The starting design was a 90-residue minibinder that lay against a MutT-like protein, touching it mainly through its second and third helices and the loop leading into the second.

Target sequence: MLLYMSQPQEATSPPLHSVSVAGVVVREDGRLLAIRRADNGTWELPGGVLELDETPETGVAREVWEETGIRVEVDELTGVYKNTTRGIVALVFRCKPSGGVERTSSESTAVSWLTPDEVSERMAEVYAIRLLDALDGAGPHVRSHDGKHLIPAG

Starting binder: MLRPLRWSDFTDAQKDAIADAALDPERHPDYQAHQVAKALGLTLNQKYRFYPLVIQLHAALRGEPSEDADDPDYQQDVADFAARLRRRAR

Computed backbone of the complex, before any changes:
Amino acid sequence: MLLYMSQPQEATSPPLHSVSVAGVVVREDGRLLAIRRADNGTWELPGGVLELDETPETGVAREVWEETGIRVEVDELTGVYKNTTRGIVALVFRCKPSGGVERTSSESTAVSWLTPDEVSERMAEVYAIRLLDALDGAGPHVRSHDGKHLIPAG
Amino acid sequence: MLRPLRWSDFTDAQKDAIADAALDPERHPDYQAHQVAKALGLTLNQKYRFYPLVIQLHAALRGEPSEDADDPDYQQDVADFAARLRRRAR
Repeated sequence: MLLYMSQPQEATSPPLHSVSVAGVVVREDGRLLAIRRADNGTWELPGGVLELDETPETGVAREVWEETGIRVEVDELTGVYKNTTRGIVALVFRCKPSGGVERTSSESTAVSWLTPDEVSERMAEVYAIRLLDALDGAGPHVRSHDGKHLIPAG
Repeated sequence: MLRPLRWSDFTDAQKDAIADAALDPERHPDYQAHQVAKALGLTLNQKYRFYPLVIQLHAALRGEPSEDADDPDYQQDVADFAARLRRRAR
């Protein structure tokens, strides 16, 4: 097939983005809510895909509850993080715990409250920065990454 | 640590539910994975094991190259998924 002339071709959709939401849940003692993934052992903040029929704040509260068993009050947006490889835009909100009990499981995903130092040590940079961004009072931050490394602005 | 789910880990009924959820190469794969996991009623731990599989299958539908292309388990999962989609499309 020669490509020098436009021809009737299978229609292609433009690239799409997916929106995700996540919560930085800050406990009174300054510790941050994290989950350790059962499939690869990495630490992350709770979050996931934003559904079409929910507000970002409702989505954050749902994801935190589903993944950790913690109920939260959602405060403010603290950052926007784009994965340029996967086309995911993550909206991250600072939250306060307001109830619930951490899930306990003999099987797999651990729920834990980490200090900011533990976050820096245990989490991949692209996730750790989101929790630390929520604490610095300078937000909201806008950052990009390729799934593994931050991409410098500009 | 739990391994990612394989296509063979699903029952025939679950495979039909995945096919009926209509994995669409023109939709974002993370959104598709979320919708399929919801339709299957997966727990959080199952979702973490499930998403790598869906991303692989979605990439195969788009004809995208895979770092797992030489993995016999990947080859089998893609082949079985494609065969099921063809049957469901009738």

All structures and binding outcomes here were computational predictions, and none was measured.

Binder His28 nestled among target Leu16, His17, Ser18 and Ile88 and hydrogen-bonded to the backbone of Arg86 and Gly87, while binder Asp30 formed a salt bridge with that arginine. From helix 2, Tyr31 lay on target Val49 and Leu52, and His34 and Lys38 engaged target Glu51. From helix 3, Leu44 touched target Glu67, Asn45 hydrogen-bonded to target Ser108 and Thr109, Tyr48 covered target Ile35, Arg37 and Asp39, and Ile55 met target Arg86. This design was the first template, the running best on which each candidate was built and against which it was judged.

The first candidate, p.Met1Phe + p.Tyr48Trp, ranked higher and became the template. At the binder's N-terminus, methionine had only grazed target Ala38 and Asp39, whereas phenylalanine rested on Ala38, Asn40 and Gly41. Tryptophan kept the tyrosine's partners, presumably covering them with a broader ring. Either change could have supplied the gain.

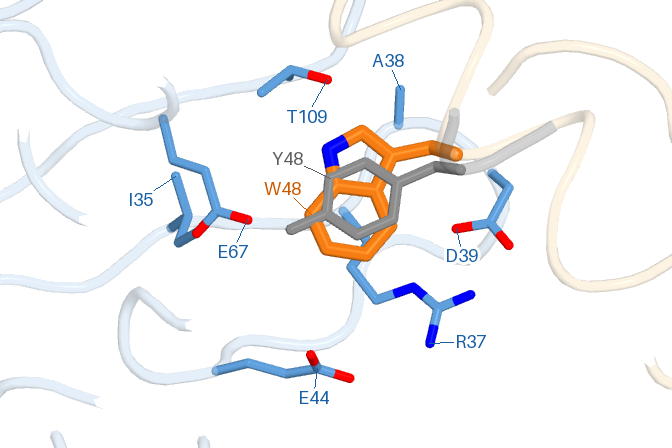
p.Tyr48Trp near target Ile35, Arg37 and Asp39, with the old side chain gray, the new one orange and target residues blue. Only one of the repeated predictions is pictured each time, with dashes for its possible hydrogen bonds; the discussion ignores those that don't recur across predictions.

With p.Lys38Leu + p.Leu44Lys, the design underperformed badly in silico and had no reliable pose. Leucine could not have replaced the lysine's salt bridge to target Glu51, a plausible cost, but the template's Leu44 contact with target Glu67 was altered too.

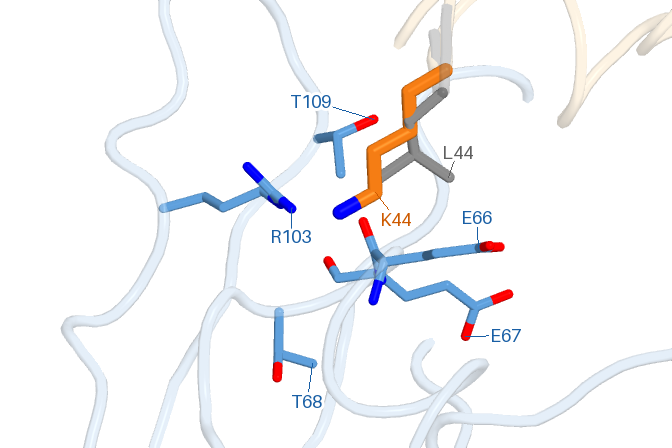
p.Leu44Lys laid onto the template's pose, near target Glu66, Glu67 and Thr109.

The pair p.Pro25Thr + p.Leu85Phe ranked about level and was not kept. Binder loop position 25 only brushed target Ser13 and Leu16 with either side chain, and position 85, in helix 4, had no lasting contact with the target.

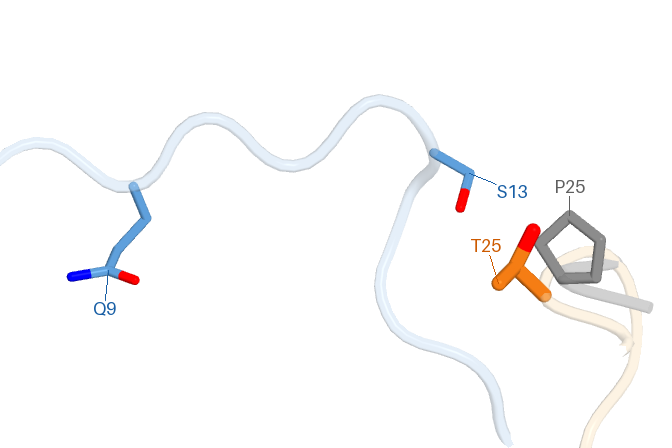
p.Pro25Thr beside target Gln9 and Ser13.

Next, p.Ala17Val + p.Asn45Leu outperformed the template by a wide margin in silico and replaced it. Position 17, in helix 1, stayed off the interface. Binder Asn45, which by then hydrogen-bonded to target Glu107 and Thr109, gave way to a leucine lying against Ala38, Asp39 and Ser108. Binder Leu2 moved its backbone hydrogen bond from target Ala38 to Asp39 and settled against that residue. Snug nonpolar packing may have suited these loops better than exposed hydrogen bonds, which compete with water, though the leucine was not tested alone.

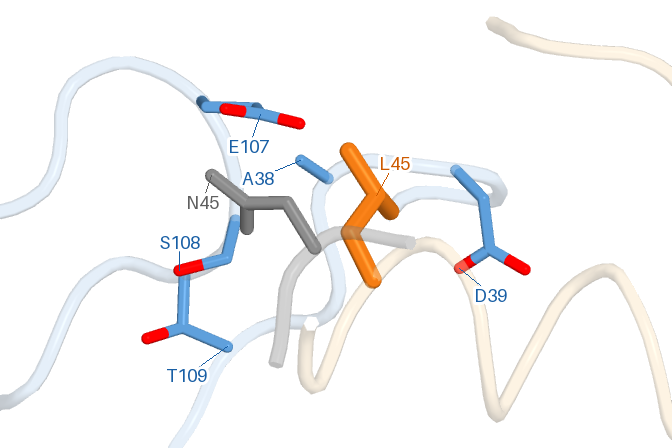
p.Asn45Leu among target Ala38, Asp39, Glu107, Ser108 and Thr109.

The candidate p.Leu45Tyr + p.His58Trp ranked far lower, with no dependable placement. Tyrosine may have been too large for the leucine's niche between the target loops. Binder His58 had barely reached target Leu16, but a bulky tryptophan there could also have interfered.

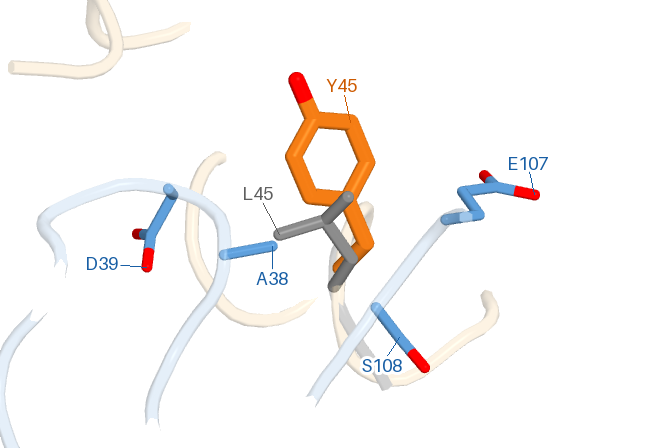
p.Leu45Tyr laid onto the template's pose, near target Ala38, Asp39 and Ser108.

Restoring three starting residues, p.Phe1Met + p.Leu45Asn + p.Trp48Tyr, sent the design far down the ranking. Met1 kept only target Asn40, Asn45 touched target Ala38 and Glu107, and Tyr48 lacked the tryptophan's contacts with target Ile35 and Thr109. Binder Leu2 also let go of target Asp39. Val17 was still present, so it evidently could not sustain the earlier gain by itself.

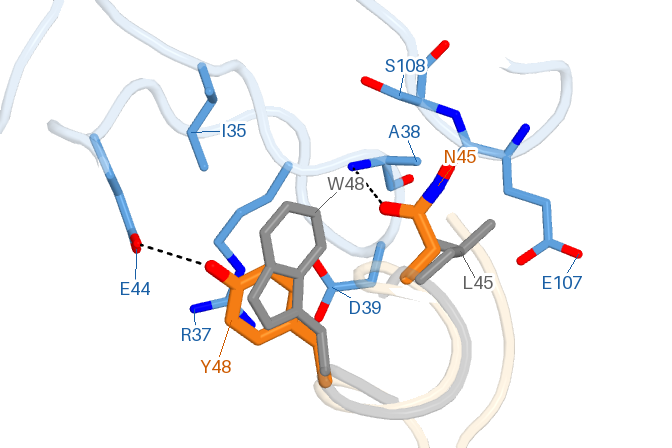
p.Leu45Asn and p.Trp48Tyr near target Ile35, Arg37, Ala38, Asp39 and Glu107.

The narrower reversion p.Phe1Met + p.Leu45Asn also ranked far lower. Asparagine hydrogen-bonded to target Thr109 but gave up the leucine's packing, methionine missed target Gly41, and the Leu2 backbone bond disappeared again. Keeping Trp48 was not enough.

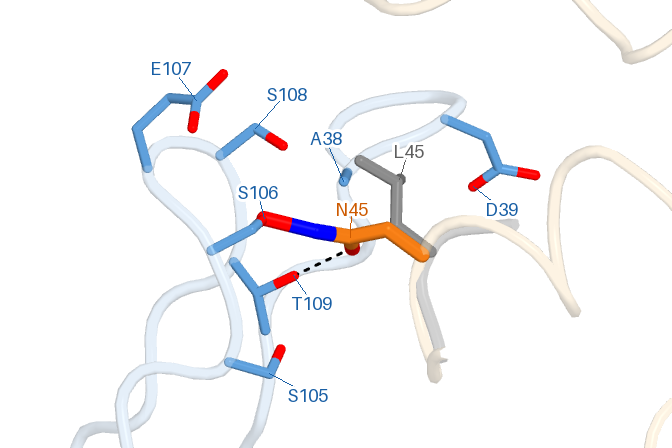
p.Leu45Asn near target Ala38, Asp39, Ser108 and Thr109.

For p.Phe1Ser + p.Glu26Ala + p.Tyr31Phe, the result was a steep fall in rank and no trustworthy pose. Serine offered little to cover target Asp39, Asn40 and Gly41, and position 31 lost its hydroxyl beside target Val49 and Leu52. Binder Glu26 had been peripheral, making the other two changes likelier causes.

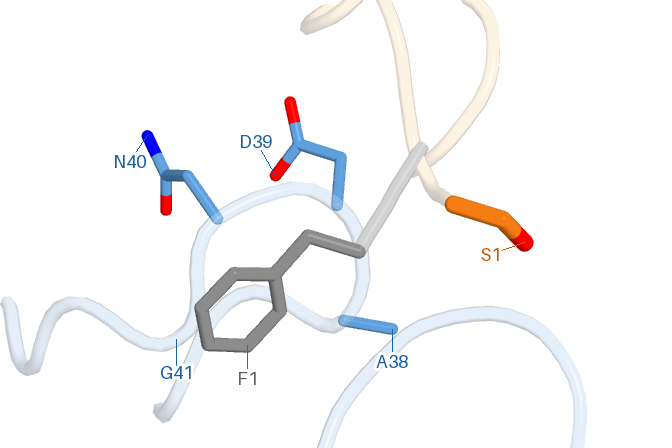
p.Phe1Ser laid onto the template's pose, beside target Ala38 through Gly41.

The combination p.Phe1Met + p.Trp48Tyr underperformed heavily in silico, and its position on the target was uncertain. Phe1 had covered the target's Asn40 loop and Trp48 had spanned target Ile35, Arg37 and Thr109. Leu45 remained, so its apparent benefit seemed to depend on at least one of them.

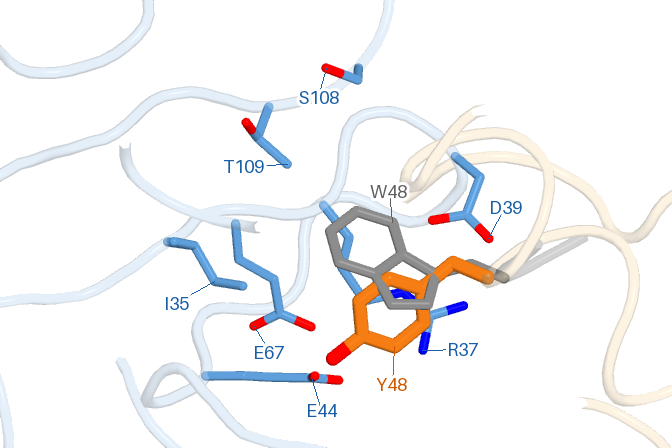
p.Trp48Tyr laid onto the template's pose, near target Ile35, Arg37 and Thr109.

With p.Thr43Gly + p.Ile55Ala, the candidate ranked much lower. Binder position 43 made no persistent target contact, and position 55 only skimmed target Arg86 before and after. Elsewhere, Tyr31 gained a hydrogen bond to the backbone of target Leu52, while His28 left target Ile88 and Leu45 left target Ala38. These contacts did not readily explain so large a drop; glycine may have loosened the approach to helix 3.

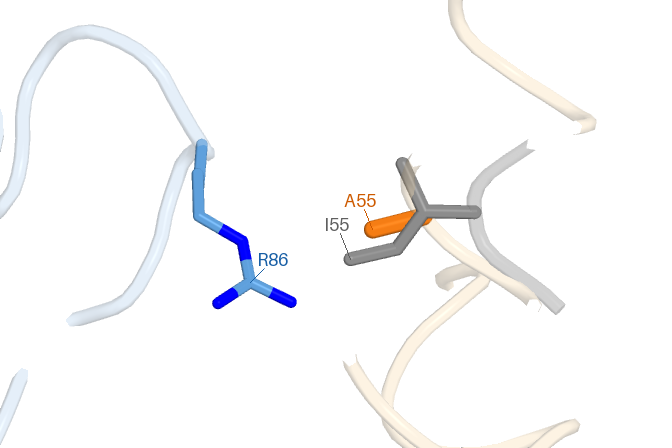
p.Ile55Ala opposite target Arg86.

The changes p.Phe1Tyr + p.Arg49Asn ranked lower. In helix 3, Asn49 hydrogen-bonded to target Arg37 and Asp39, where arginine had simply leaned on Asp39. Tyr1, however, had no stable hold on the target, and both the Leu2 backbone bond and the Leu45 contact with target Ala38 were lost. The new hydrogen bonds apparently did not compensate.

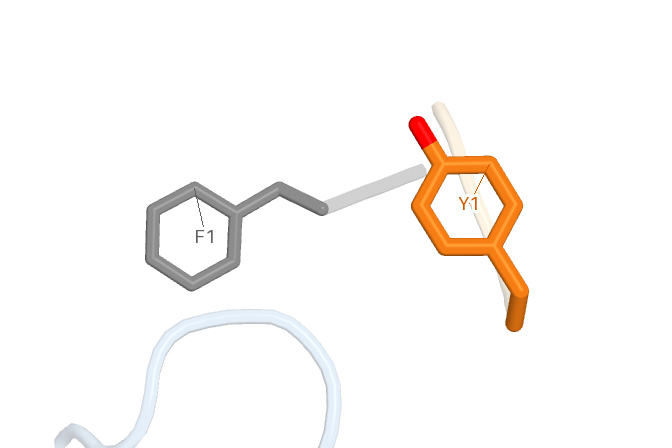
p.Phe1Tyr with the old binder laid onto the new pose and no target residue close enough to draw.

Then p.Phe1Leu + p.Tyr31Phe underperformed severely in silico, without a credible pose. Leucine removed the flat ring from the target's Asn40 loop. Both candidates with Phe31 had now fared badly, hinting that the tyrosine hydroxyl mattered near target Leu52, but both had also changed position 1.

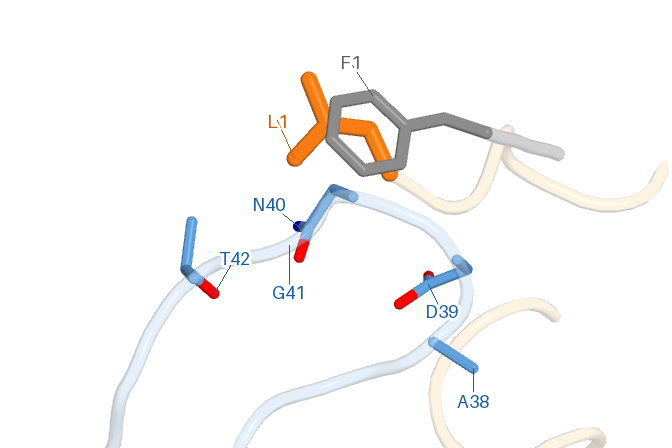
p.Phe1Leu laid onto the template's pose, near target Asp39, Asn40 and Gly41.

A lower rank followed p.Phe1Tyr + p.Leu44Lys. This time tyrosine kept all the phenylalanine's partners, and Lys44 added salt bridges to target Glu63 and Glu67 while still lying against Glu67. The contacts alone did not explain the decline, though exposed salt bridges often repay little of the cost of shedding water.

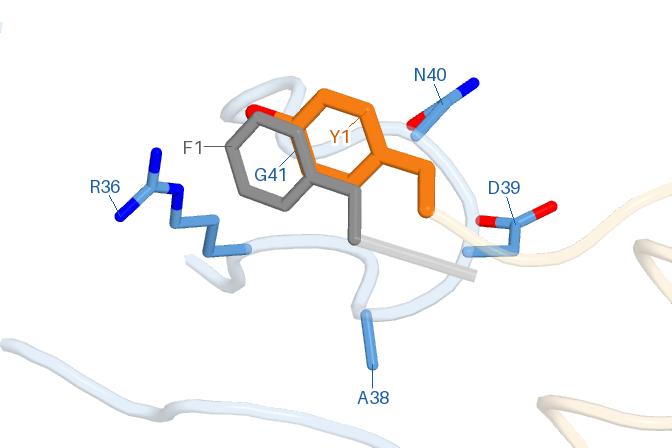
p.Phe1Tyr beside target Asp39, Asn40 and Gly41.

The N-terminal pair p.Phe1Gln + p.Leu2Met left the rank essentially unchanged, and the template stayed. Glutamine touched only target Asn40, and binder Arg49 lost target Asp39, but Met2 preserved both the packing and the backbone hydrogen bond to Asp39. An aromatic first residue was therefore dispensable, at least alongside Met2.

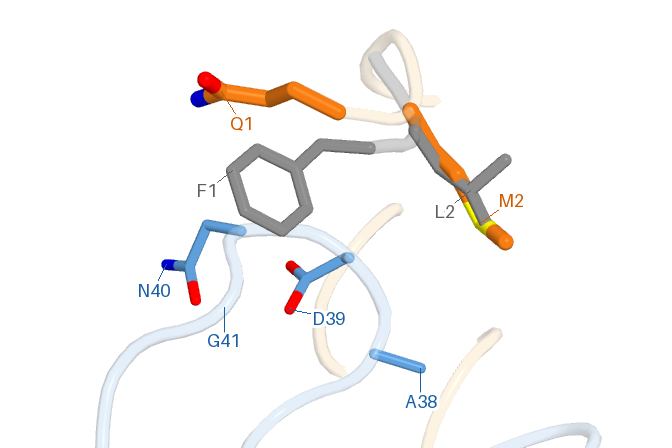
p.Phe1Gln and p.Leu2Met along target Ala38 through Gly41.

The candidate p.Tyr31Met + p.Leu45Ile ranked far below the template and found no convincing pose. Methionine removed the ring from target Val49 and Leu52, while isoleucine, branching closer to the backbone, may have fitted poorly against target Ala38, Asp39 and Ser108. Hydrophobicity alone was apparently insufficient at one or both positions.

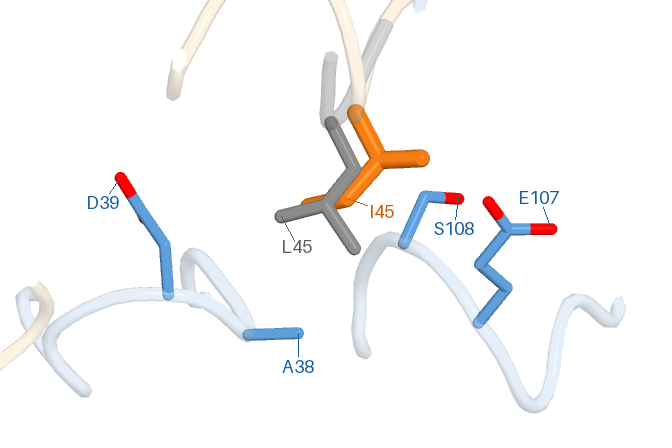
p.Leu45Ile laid onto the template's pose, near target Ala38, Asp39 and Ser108.

The triple change p.Glu26Arg + p.Ile55Arg + p.Gln56Asn outperformed the template in silico and was carried forward. Arg26 only grazed target Leu16, and position 56 stayed clear of the target. Arg55 pressed against target Arg86 more than isoleucine had, despite their like charges, while binder Asp30 lost its salt bridge to Arg86 and His28 its bond to target Gly87. Arginines can stack, but the contacts gave no clear reason for the gain.

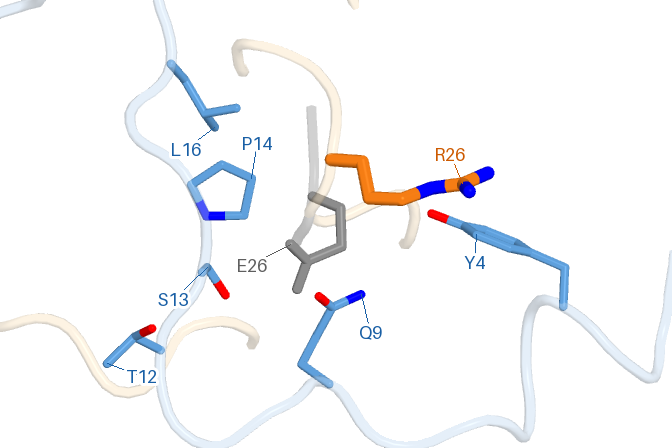
p.Glu26Arg near target Ser13, Pro14 and Leu16.

On that template, p.Val54Met + p.Arg90Gln ranked higher and was adopted. Neither position, in helix 3 and at the C-terminus respectively, held on to the target before or after. The pose shifted, bringing binder Tyr51 onto target Val49 and taking binder Arg62 off target Leu16, so any benefit was probably indirect.

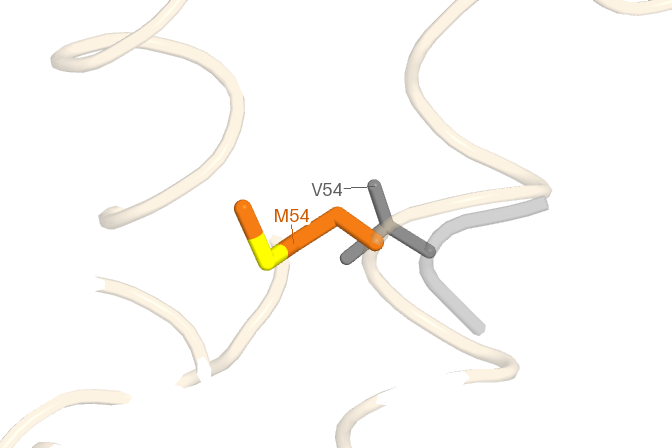
p.Val54Met, with no target residue close enough to draw.

The pair p.His28Thr + p.Trp48Arg ranked far lower. Threonine kept target Leu16 and hydrogen-bonded to Ser18, but lost His17 and the backbone bond to Arg86. Arg48 formed salt bridges with target Glu44 and Glu67 and a hydrogen bond to the Gly47 backbone, yet gave up the tryptophan's packing on Ile35 and Thr109. The pose moved, breaking the Leu2 backbone bond and the Leu45 contact with target Ala38. The added polar contacts seemingly could not replace the fit of the rings.

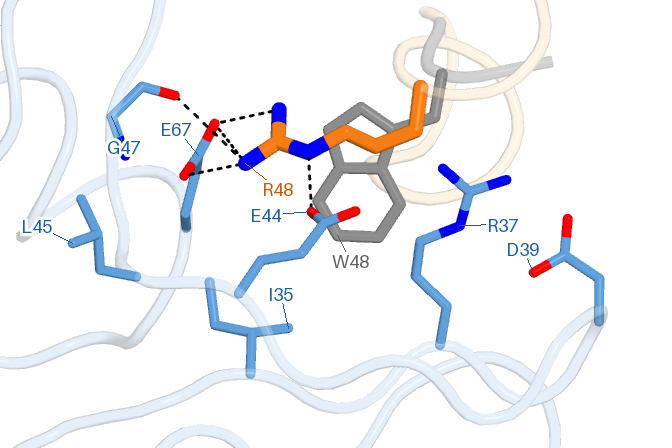
p.Trp48Arg among target Ile35, Arg37, Glu44, Gly47 and Glu67.

The best design overall was thus the template that gained p.Val54Met + p.Arg90Gln, and it also carried Phe1, Val17, Arg26, Leu45, Trp48, Arg55 and Asn56. It ranked far higher than the start, with a confidently predicted interface.

Final binder: FLRPLRWSDFTDAQKDVIADAALDPRRHPDYQAHQVAKALGLTLLQKWRFYPLMRNLHAALRGEPSEDADDPDYQQDVADFAARLRRRAQ

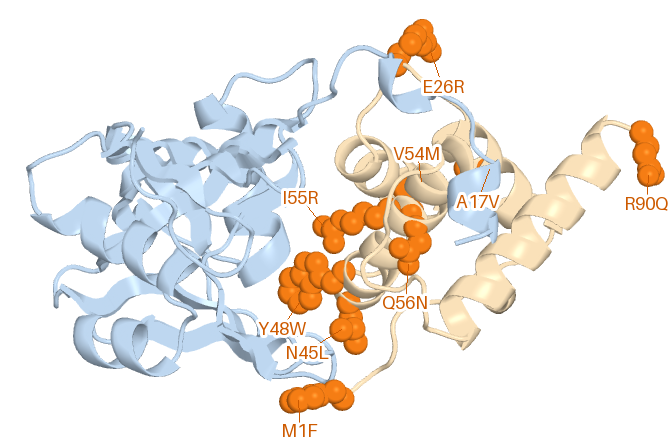
The final complex, with the target pale blue, the binder pale orange and side chains that differ from the start as orange spheres.

For this target, the predictions favored close packing around the loop from Ala38 to Gly41 and the strand before it. On the binder, that meant a broad aromatic at 48 over target Ile35, Arg37 and Thr109, leucine at 45 against target Ala38, Asp39 and Ser108, and a backbone hydrogen bond from position 2 to target Asp39. Phenylalanine served at position 1, as did glutamine when paired with Met2. They also favored keeping binder His28 by target Leu16 through Ser18, Tyr31 on target Leu52, His34 and Lys38 at target Glu51, and Leu44 on target Glu67, with Tyr51 and Arg55 meeting target Val49 and Arg86 in the best design. They disfavored candidates that reshaped Leu45, replaced Tyr31, removed Lys38, or put charges at 44 or 48 to reach nearby glutamates. Because changes always came in groups, these preferences remained inferences about individual positions.